# Mutating an antibody against the toxin RelE

The target is the addiction module toxin RelE from unclassified Gammaproteobacteria.

Target sequence: MRIFKTKSFHRWAKCESVSDVMLKKAVNEITQGLIDADLGGGLLKKRVARQGEGKRSGFRILIAYRPTVRLIFLFGYAKNERDNIIQSELILLRDFSRHFLNDSDMEMQVRIKRGELIEVF

Starting heavy and light variable domains, each numbered sequentially: VH: QVQLVQSGPEVKKPGASVKVSCKASGYFFELFAISWVRQAPGQGLEWLGWIFTFFPSENYAQKFQGRVTMTTDTSTSTASMELRSLRSDDTAVYYCARDNHIDYKDKDGKYVTWFDPWGQGTLVTVSS VL: DIQMTQSPVSLSASVGDRVTITCRASQSIGNFLNWYQQKPGRAPKLLIYYTSTLHTGGPSRFSGRGSETEFSLTISSLQPEDFATYYCQQIYDDPTTFGQGTKLEIK

Folding the sequences together gives this model.
């Protein structure tokens, strides 16, 4: 299964010191069904602990996931910035999720070439 | 509250440049494009382009290609539009608007978009 | 560029009247059309998107219809706050373009 980050998520993860190692741990948990919410359209919410903190006070990450196909880290935020995603954001994120999950492998390669997505190895 | 607040009015001479800023609040700034639209006195609305931080990408109307530059600063949730080589017919109120650009495609693969909310507008006057 | 032509350019009406404003596209645009309301000195405000979907919290007296090249905005019973300029916008092709506006004035 191929794993990607959006450019926006990559910038956020770098600023918040969220490593690819931490992201791969989150992927393992997600594939085991350990998620905090299913938001529809393949969009999931997952809590990720900050260094030295529990998951409840750490980061929230939004992921597009279709088992055996691909996983895309879309957006991340800290709980102290926001408690909830507003409806207009949720609609947009679901649309991004469907779009990324329904793309052919060729279309995904175009996105990587454009710098919209970064693969996680 | 989703809100866009723009910089104050500008008076410029022909040939100068202007930069209008637009500060967003109440939503995740990176998730939406910002469109820029102008309205000359007593006239209708004219789209200049959009900028989107998420991917990133931008798209300028052909009429403004080469004269306009749009940027964003995610740390301050601020979009900016710079218009260069100003002429008297660039006198207008310039609006930023949150572009609800959903990859929700109709059956024809077209995006459904709309502008909501709009900033309060910035009057730019270009006079000799 | 797709040209959007509104009619009438201006209109006088009384509170309680039923008003219809039309918008014509220079080519077929499917249902990719929005309506905005603008009061003097104010920014435009979304009323209707995708031909007929009323924006959340918008007054139910506003309705949109049409397809392809012919569209209309109807106000079923005019209120004092509805006196404004109305713009259609095509969202089918770049650049997105607006009609020239219809000014609705009190009679």
């Amino acid at each position: 299964m191929r794993i990607f980050k959006t450019k926006s998520f990559h910038r956020w993860a770098k600023c918040e010191s969220v490593s690819d190692v931490m992201l791969k741990k989150a992927v393992n948990e997600i594939t085991q069904g350990l998620i905090d919410a299913d938001l529809g359209g393949g969009l999931l919410k997952k809590r990720v602990a900050r260094q030295g903190e529990g998951k409840r006070s750490g980061f929230r990450i939004l992921i597009a996931y279709r088992p055996t196909v691909r996983l895309i880290f879309l957006f991340g935020y800290a709980k102290n910035e926001r408690d909830n995603i507003i409806q207009s954001e949720l609609i947009l994120l679901r649309d991004f999720s469907r779009h990324f999950l329904n793309d052919s492998d060729m279309e995904m390669q175009v996105r990587i070439k454009r710098g919209e997505l970064i693969e996680v190895f | 509250q989703v809100q866009l607040v723009q910089s104050g009015p500008e008076v410029k001479k022909p040939g100068a440049s202007v930069k209008v800023s637009c500060k967003a609040s109440g939503y995740f700034f990176e998730l939406f494009a910002i469109s820029w639209v102008r309205q000359a006195p007593g006239q209708g609305l004219e789209w200049l382009g959009w900028i989107f931080t998420f991917f990133p990408s931008e798209n300028y109307a052909q009429k403004f290609q080469g004269r306009v530059t749009m940027t964003t600063d995610t740390s301050t949730s601020t979009a900016s539009m710079e218009l260069r080589s100003l002429r008297s017919d660039d006198t207008a109120v310039y609006y930023c608007a949150r572009d609800n650009h959903i990859d929700y495609k109709d059956k024809d693969g077209k995006y459904v978009t709309w502008f909501d909310p709009w900033g309060q507008g910035t009057l730019v006057t270009v006079s000799s | 560029d797709i040209q959007m032509t509104q009619s009438p350019v201006s209109l006088s009406a009384s509170v309680g009247d039923r008003v219809t404003i039309t918008c014509r596209a220079s080519q077929s645009i499917g249902n990719f059309l929005n309506w905005y309301q603008q009061k003097p000195g104010r920014a435009p405000k979304l009323l209707i998107y995708y031909t007929s979907t009323l924006h959340t919290g918008g007054p139910s007296r506003f309705s949109g219809r049409g397809s392809e090249t012919e569209f209309s905005l109807t106000i079923s019973s005019l209120q004092p706050e509805d006196f404004a300029t109305y713009y259609c916008q095509q969202i089918y092709d770049d650049p997105t373009t607006f009609g020239q506006g219809t000014k609705l004035e009190i009679k």

Every structure and binding effect described here is computed, not measured.

## Heavy E to A at position 30, I to L at position 102

Heavy E30, in CDR-H1, hydrogen-bonds to target S8 and forms a salt bridge with R11. Heavy I102, in CDR-H3, rests against target I91.

The candidate scores far below the starting design, which remains the baseline. It has no reliable pose. Alanine cannot make glutamate's polar contacts, a plausible cost, though leucine's different branching may also matter.

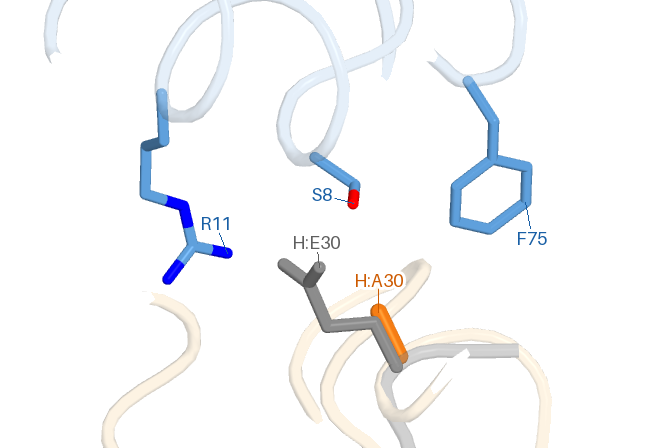
Heavy E to A at position 30 near target S8, R11 and F75, with the old side chain gray, the new one orange and target residues blue. Only one of the repeated predictions is pictured each time, with dashes for its possible hydrogen bonds; only those that persist from model to model count as bonds in the text.

## Heavy F to I at position 28, P to F at position 56

Heavy F28, in CDR-H1, lies against target F75, Y77, R82 and E89, and its backbone hydrogen-bonds to E89. Heavy P56, in CDR-H2, touches target K7.

These mutations are predicted to weaken binding and are dropped. The pose is uncertain, but isoleucine may cover less surface than the ring, and replacing proline may loosen the loop.

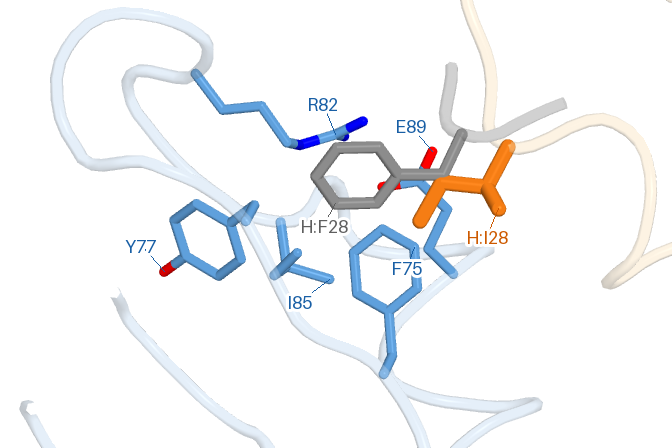
Heavy F to I at position 28, with target F75, Y77, R82 and E89.

## Heavy F to Y at positions 28 and 52

Each ring gains a hydroxyl: heavy F28 beside target F75 and Y77, and heavy F52, in CDR-H2, against target F96.

The modelled interaction gets weaker, so the baseline stands. No dependable pose emerges. Burying a hydroxyl without a partner could be costly at either site.

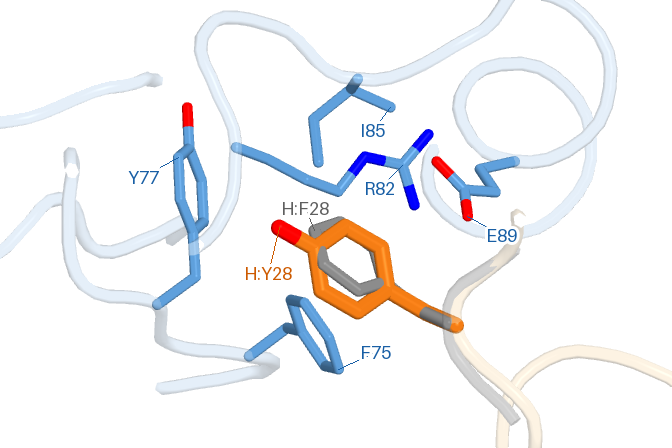
Heavy F to Y at position 28, beside target F75, Y77 and E89.

## Heavy F to S at position 55, Y to A at position 104

Heavy F55, in CDR-H2, contacts target F96, F100 and E116. Heavy Y104, in CDR-H3, only grazes target R98.

This pair is expected to hurt binding greatly and is discarded. With no trustworthy pose, the main suspect is the lost ring at 55, which has much more contact to give up.

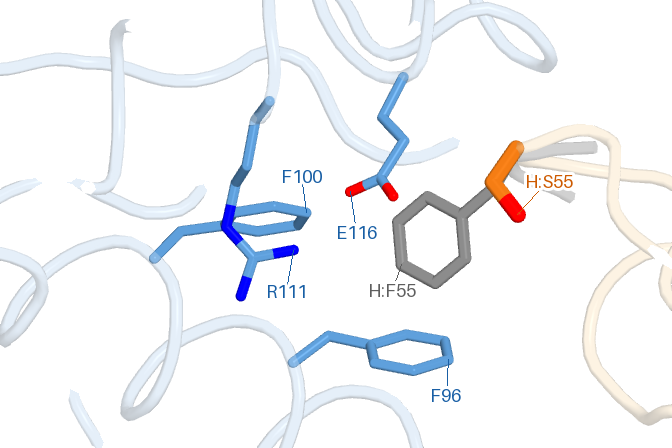
Heavy F to S at position 55, overlaid on the baseline pose with target F96, F100 and E116.

## Heavy F to H at position 55, I to Y at position 102

A more polar ring replaces heavy F55 beside target F96 and F100, and a bulkier residue replaces heavy I102 against target I91.

The candidate scores below the baseline and is set aside, its pose unresolved. Histidine may suit the hydrophobic patch poorly, or tyrosine may crowd I91.

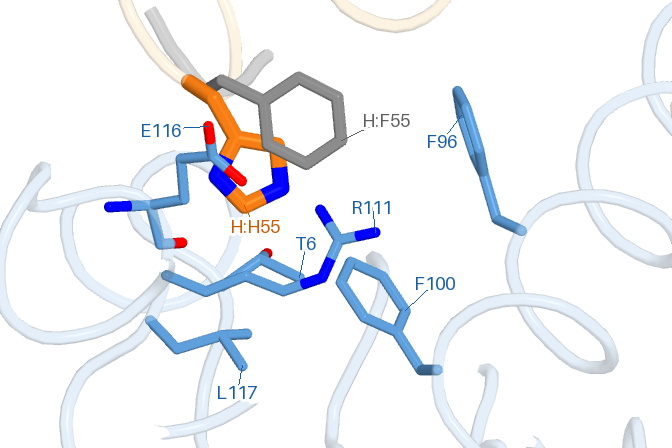
Heavy F to H at position 55, overlaid on the baseline pose near target F96, F100 and E116.

## Heavy F to V at position 55, H to Y at position 101

Heavy F55 trades its ring, which meets target F96 and F100, for a short hydrophobic branch. Heavy H101, in CDR-H3, just brushes target L92.

Predicted binding weakens sharply, and neither mutation is kept. The model cannot place the antibody reliably. If position 55 is responsible, hydrophobicity without reach is not enough.

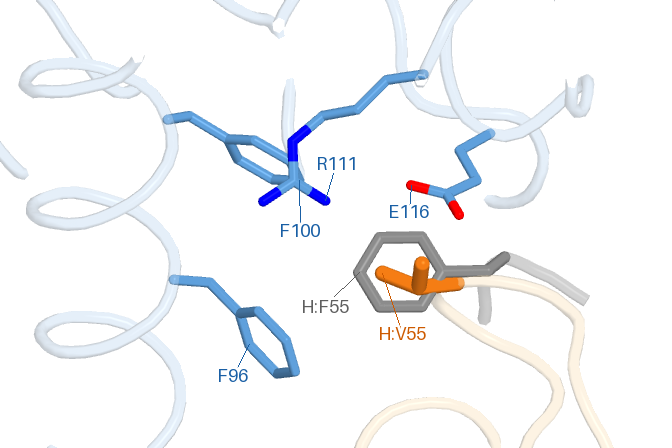
Heavy F to V at position 55, with target F96, F100 and E116.

## Heavy F to Y at position 28, D to R at position 103

Heavy F28 again gains a hydroxyl near target F75 and Y77. Heavy D103, in CDR-H3, touches target D95 and hydrogen-bonds to H99.

The pair is expected to hurt binding and is not retained. The pose is again uncertain. Arginine might be repelled by nearby target R94 and R98, but tyrosine at 28 also appears in an earlier weaker candidate.

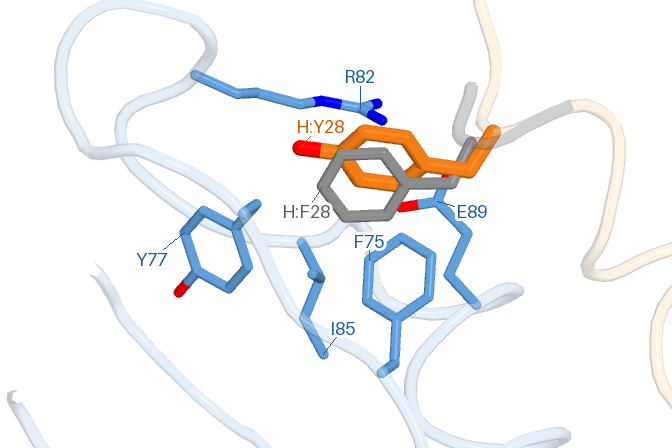
Heavy F to Y at position 28, among target F75, Y77, R82 and E89.

## Heavy F to G at position 55, Y to E at position 111

Heavy F55 gives up the whole side chain that meets target F96 and F100. Heavy Y111, in CDR-H3, skims target H99.

The modelled interaction gets much weaker, leaving the baseline unchanged. No pose is convincing. Glycine removes packing and adds flexibility, while glutamate could bring a like charge toward target D95.

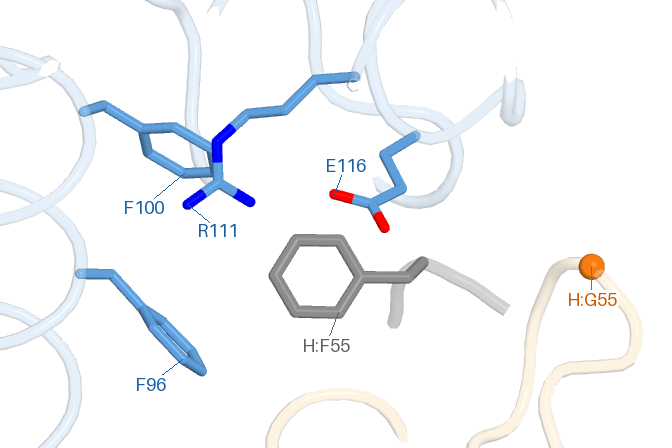
Heavy F to G at position 55, overlaid on the baseline pose with target F96 and F100.

## Heavy F to Y at position 55, I to W at position 102

Both residues grow: heavy F55 against target F96, F100 and E116, and heavy I102 against target I91.

This candidate scores below the baseline and is dropped. Crowding is possible, though there is no reliable pose to show it. So far, rings at 55 accompany milder predicted losses than small residues do.

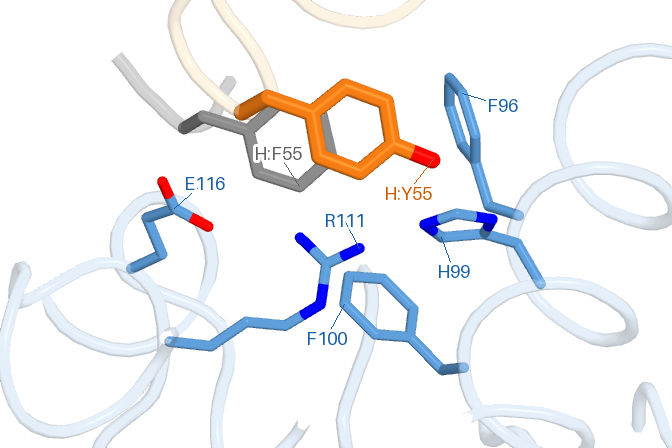
Heavy F to Y at position 55, near target F96, H99 and F100.

## Heavy F to R at position 52, Y to K at position 111

Positive charges replace heavy F52, which rests on target F96, and heavy Y111, at the edge of target H99.

Together they are predicted to strengthen binding, and the candidate becomes the baseline. Neither new residue holds a steady target contact. Heavy T53 also loses its backbone hydrogen bond to target R11, heavy F55 leaves target E116, and heavy D103 stops packing against target D95. The contacts do not explain the gain, although attraction between heavy K111 and D95 is conceivable.

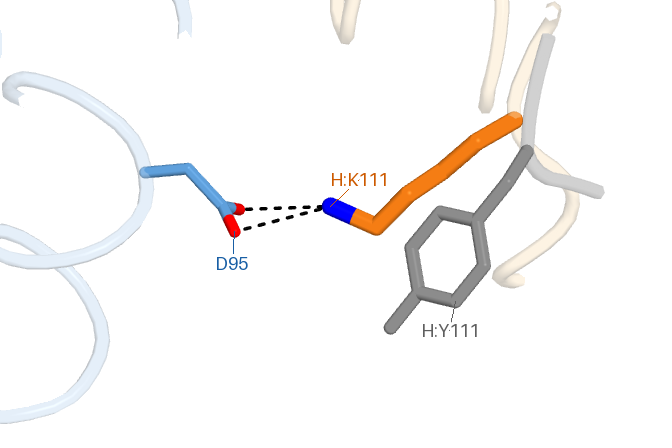
Heavy Y to K at position 111 near target D95, with the old binder overlaid on the new pose.

## Heavy L to E at position 31, F to M at position 55

Heavy L31, in CDR-H1, nestles among target F75, E89, L92, L93 and F96. Heavy F55 now touches target F96, F100 and R111.

The candidate scores far below the baseline and is rejected. The antibody adopts a different pose: heavy E31 contacts target G41 and G42 and forms a salt bridge with R66, while heavy M55 meets target I35. A charge probably fits badly in leucine's largely hydrophobic site, though methionine may contribute to the shift.

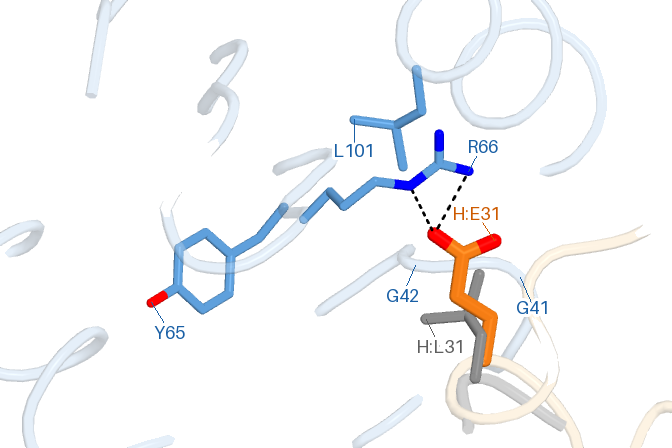
Heavy L to E at position 31 with target G41, G42 and R66, the old binder overlaid on the new pose.

## Heavy P to D at position 56, D to E at position 103

In this baseline, heavy P56 touches target E116. Heavy D103 forms a salt bridge with target R98 but sits close to the like charge of D95.

The modelled interaction gets much stronger, and both mutations carry forward. Heavy D56 forms salt bridges with target K7 and R11, while heavy E30 loses its own to R11. Heavy E103 keeps the bridge to target R98 without the close approach to D95. Better charge matching at both sites is the likely reason, though their shares cannot be separated.

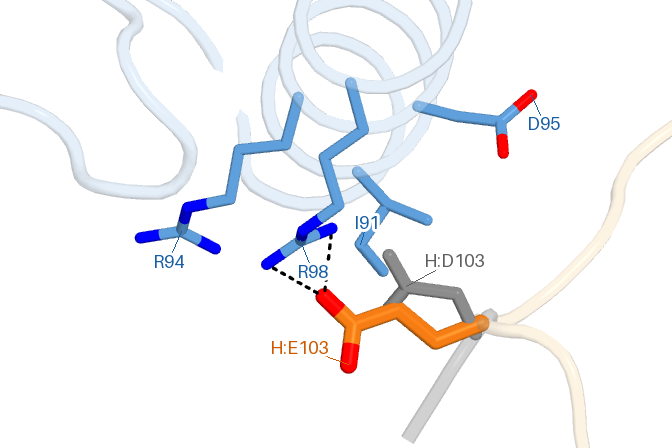
Heavy D to E at position 103, with target I91, R94, D95 and R98.

## Heavy D to E at position 99, Y to D at position 104

Heavy D99 and Y104 both lie in CDR-H3, and neither has a steady target contact in the baseline.

These mutations are expected to help binding, and they join the baseline. The new residues make no lasting contact either, and heavy L31 stops touching target E89. The contacts leave this gain unexplained.

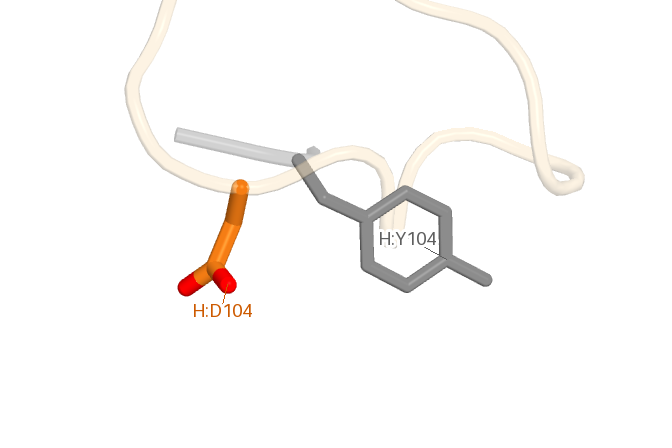
Heavy Y to D at position 104, with no target residue close enough to draw.

## Heavy F to V at position 54, D to S at position 56

Heavy F54, in CDR-H2, spans target T6, S8 and F96. Heavy D56 pairs with target K7 and R11.

A large weakening of binding is predicted, so the baseline stays. Heavy V54 reaches only F96, and heavy S56 merely grazes target E116. Heavy T53 loses its hydrogen bond to R11, regained since the mutations at 52 and 111. Added packing, of heavy L31 on target F96 and heavy F55 on target F100, apparently cannot replace the lost ring and salt bridges.

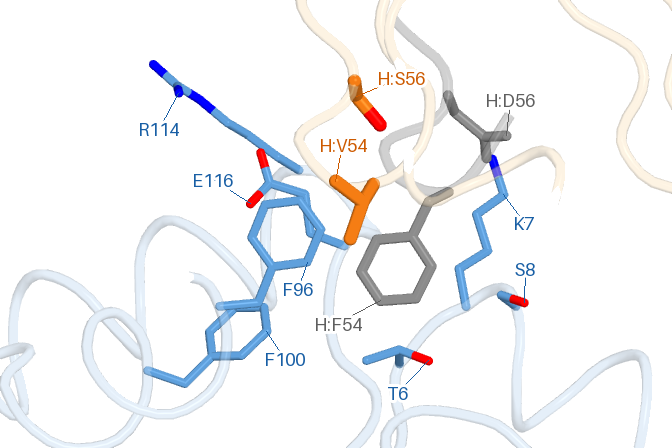
Heavy F to V at position 54 and D to S at position 56, with target T6, K7, S8, F96 and E116.

## Heavy Y to W at position 27, F to W at position 28

Heavy Y27, in CDR-H1, lightly touches target R82, I86 and E89. Heavy F28 still lies against target F75, Y77, R82 and E89.

The candidate scores about level with the baseline, which is retained. Heavy W27 packs against E89, and heavy W28 keeps the old contacts while reaching target L62 and I85. However, hydrogen bonds from heavy T53 to target R11 and heavy R98 to target S88 disappear, perhaps cancelling the extra packing.

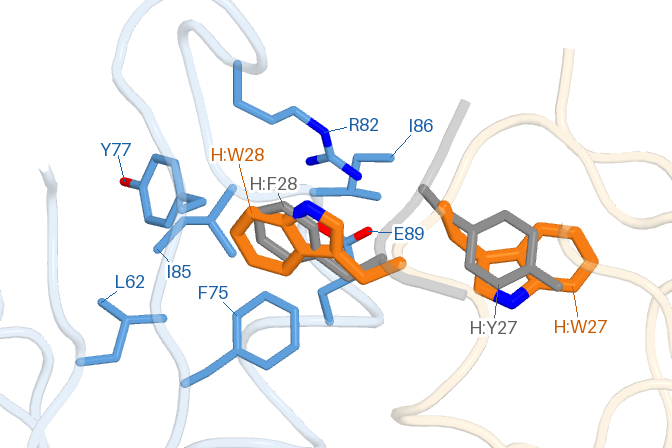
Heavy Y to W at position 27 and F to W at position 28, with target L62, F75, Y77, I85 and E89.

## Heavy Y to G at position 27, F to Y at position 55

Heavy Y27 loses the ring that skirts target R82, I86 and E89. Heavy F55, resting on target F96, gains a hydroxyl.

Predicted binding falls steeply, and the pair is dropped. Heavy G27 only brushes R82, while heavy Y55 still meets F96. Heavy F28 gains target L62 and I85, heavy E30 swaps target F75 for a salt bridge with R11, and heavy T53 loses its bond to R11. These shifts hardly explain so large a drop; glycine may loosen CDR-H1, or the hydroxyl may be poorly accommodated.

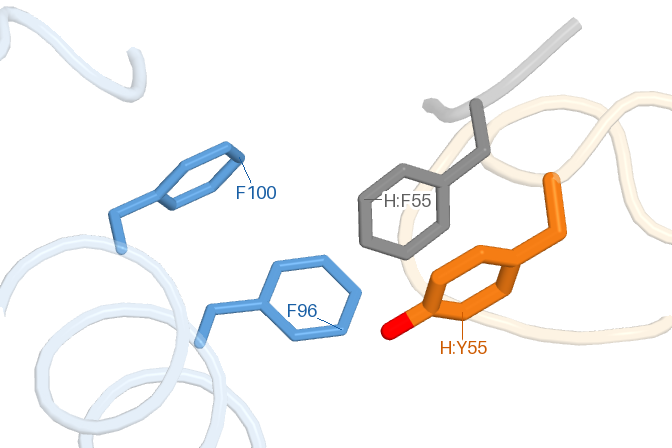
Heavy F to Y at position 55, beside target F96 and F100.

## The resulting design and what RelE wants

The best design scores far above the start, with a confidently modelled interface. It carries heavy R52, D56, E99, E103, D104 and K111, with the light chain unchanged.

Its sequence: VH: QVQLVQSGPEVKKPGASVKVSCKASGYFFELFAISWVRQAPGQGLEWLGWIRTFFDSENYAQKFQGRVTMTTDTSTSTASMELRSLRSDDTAVYYCARENHIEDKDKDGKKVTWFDPWGQGTLVTVSS VL: DIQMTQSPVSLSASVGDRVTITCRASQSIGNFLNWYQQKPGRAPKLLIYYTSTLHTGGPSRFSGRGSETEFSLTISSLQPEDFATYYCQQIYDDPTTFGQGTKLEIK

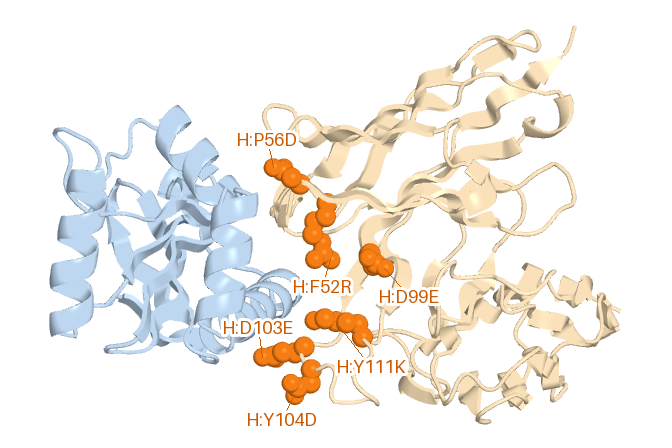
The whole final complex, with the target pale blue, the binder pale orange and side chains that differ from the start as orange spheres.

The predictions favor a hydrophobic center formed by the heavy chain. F28 covers target F75 and Y77, L31 meets F75 and L93, F32 lies on L92, and F54 and F55 meet F96. Position 28 appears to suit a large nonpolar ring, with tryptophan tolerated but no clear gain.

Around that center, the predictions favor complementary charges: heavy D56 facing target K7 and R11, heavy E103 facing target R94 and R98, and heavy K111, which in the final model pairs with target D95. Heavy R52, E99 and D104 come with predicted gains but have no clear contact role.

The models argue against shrinking the rings at heavy 54 and 55, adding hydroxyls at 28 or 55, putting a charge at 31, removing the acids at 56 and 103, or using glycine at 27. Because every candidate pairs mutations, each of these preferences remains an inference.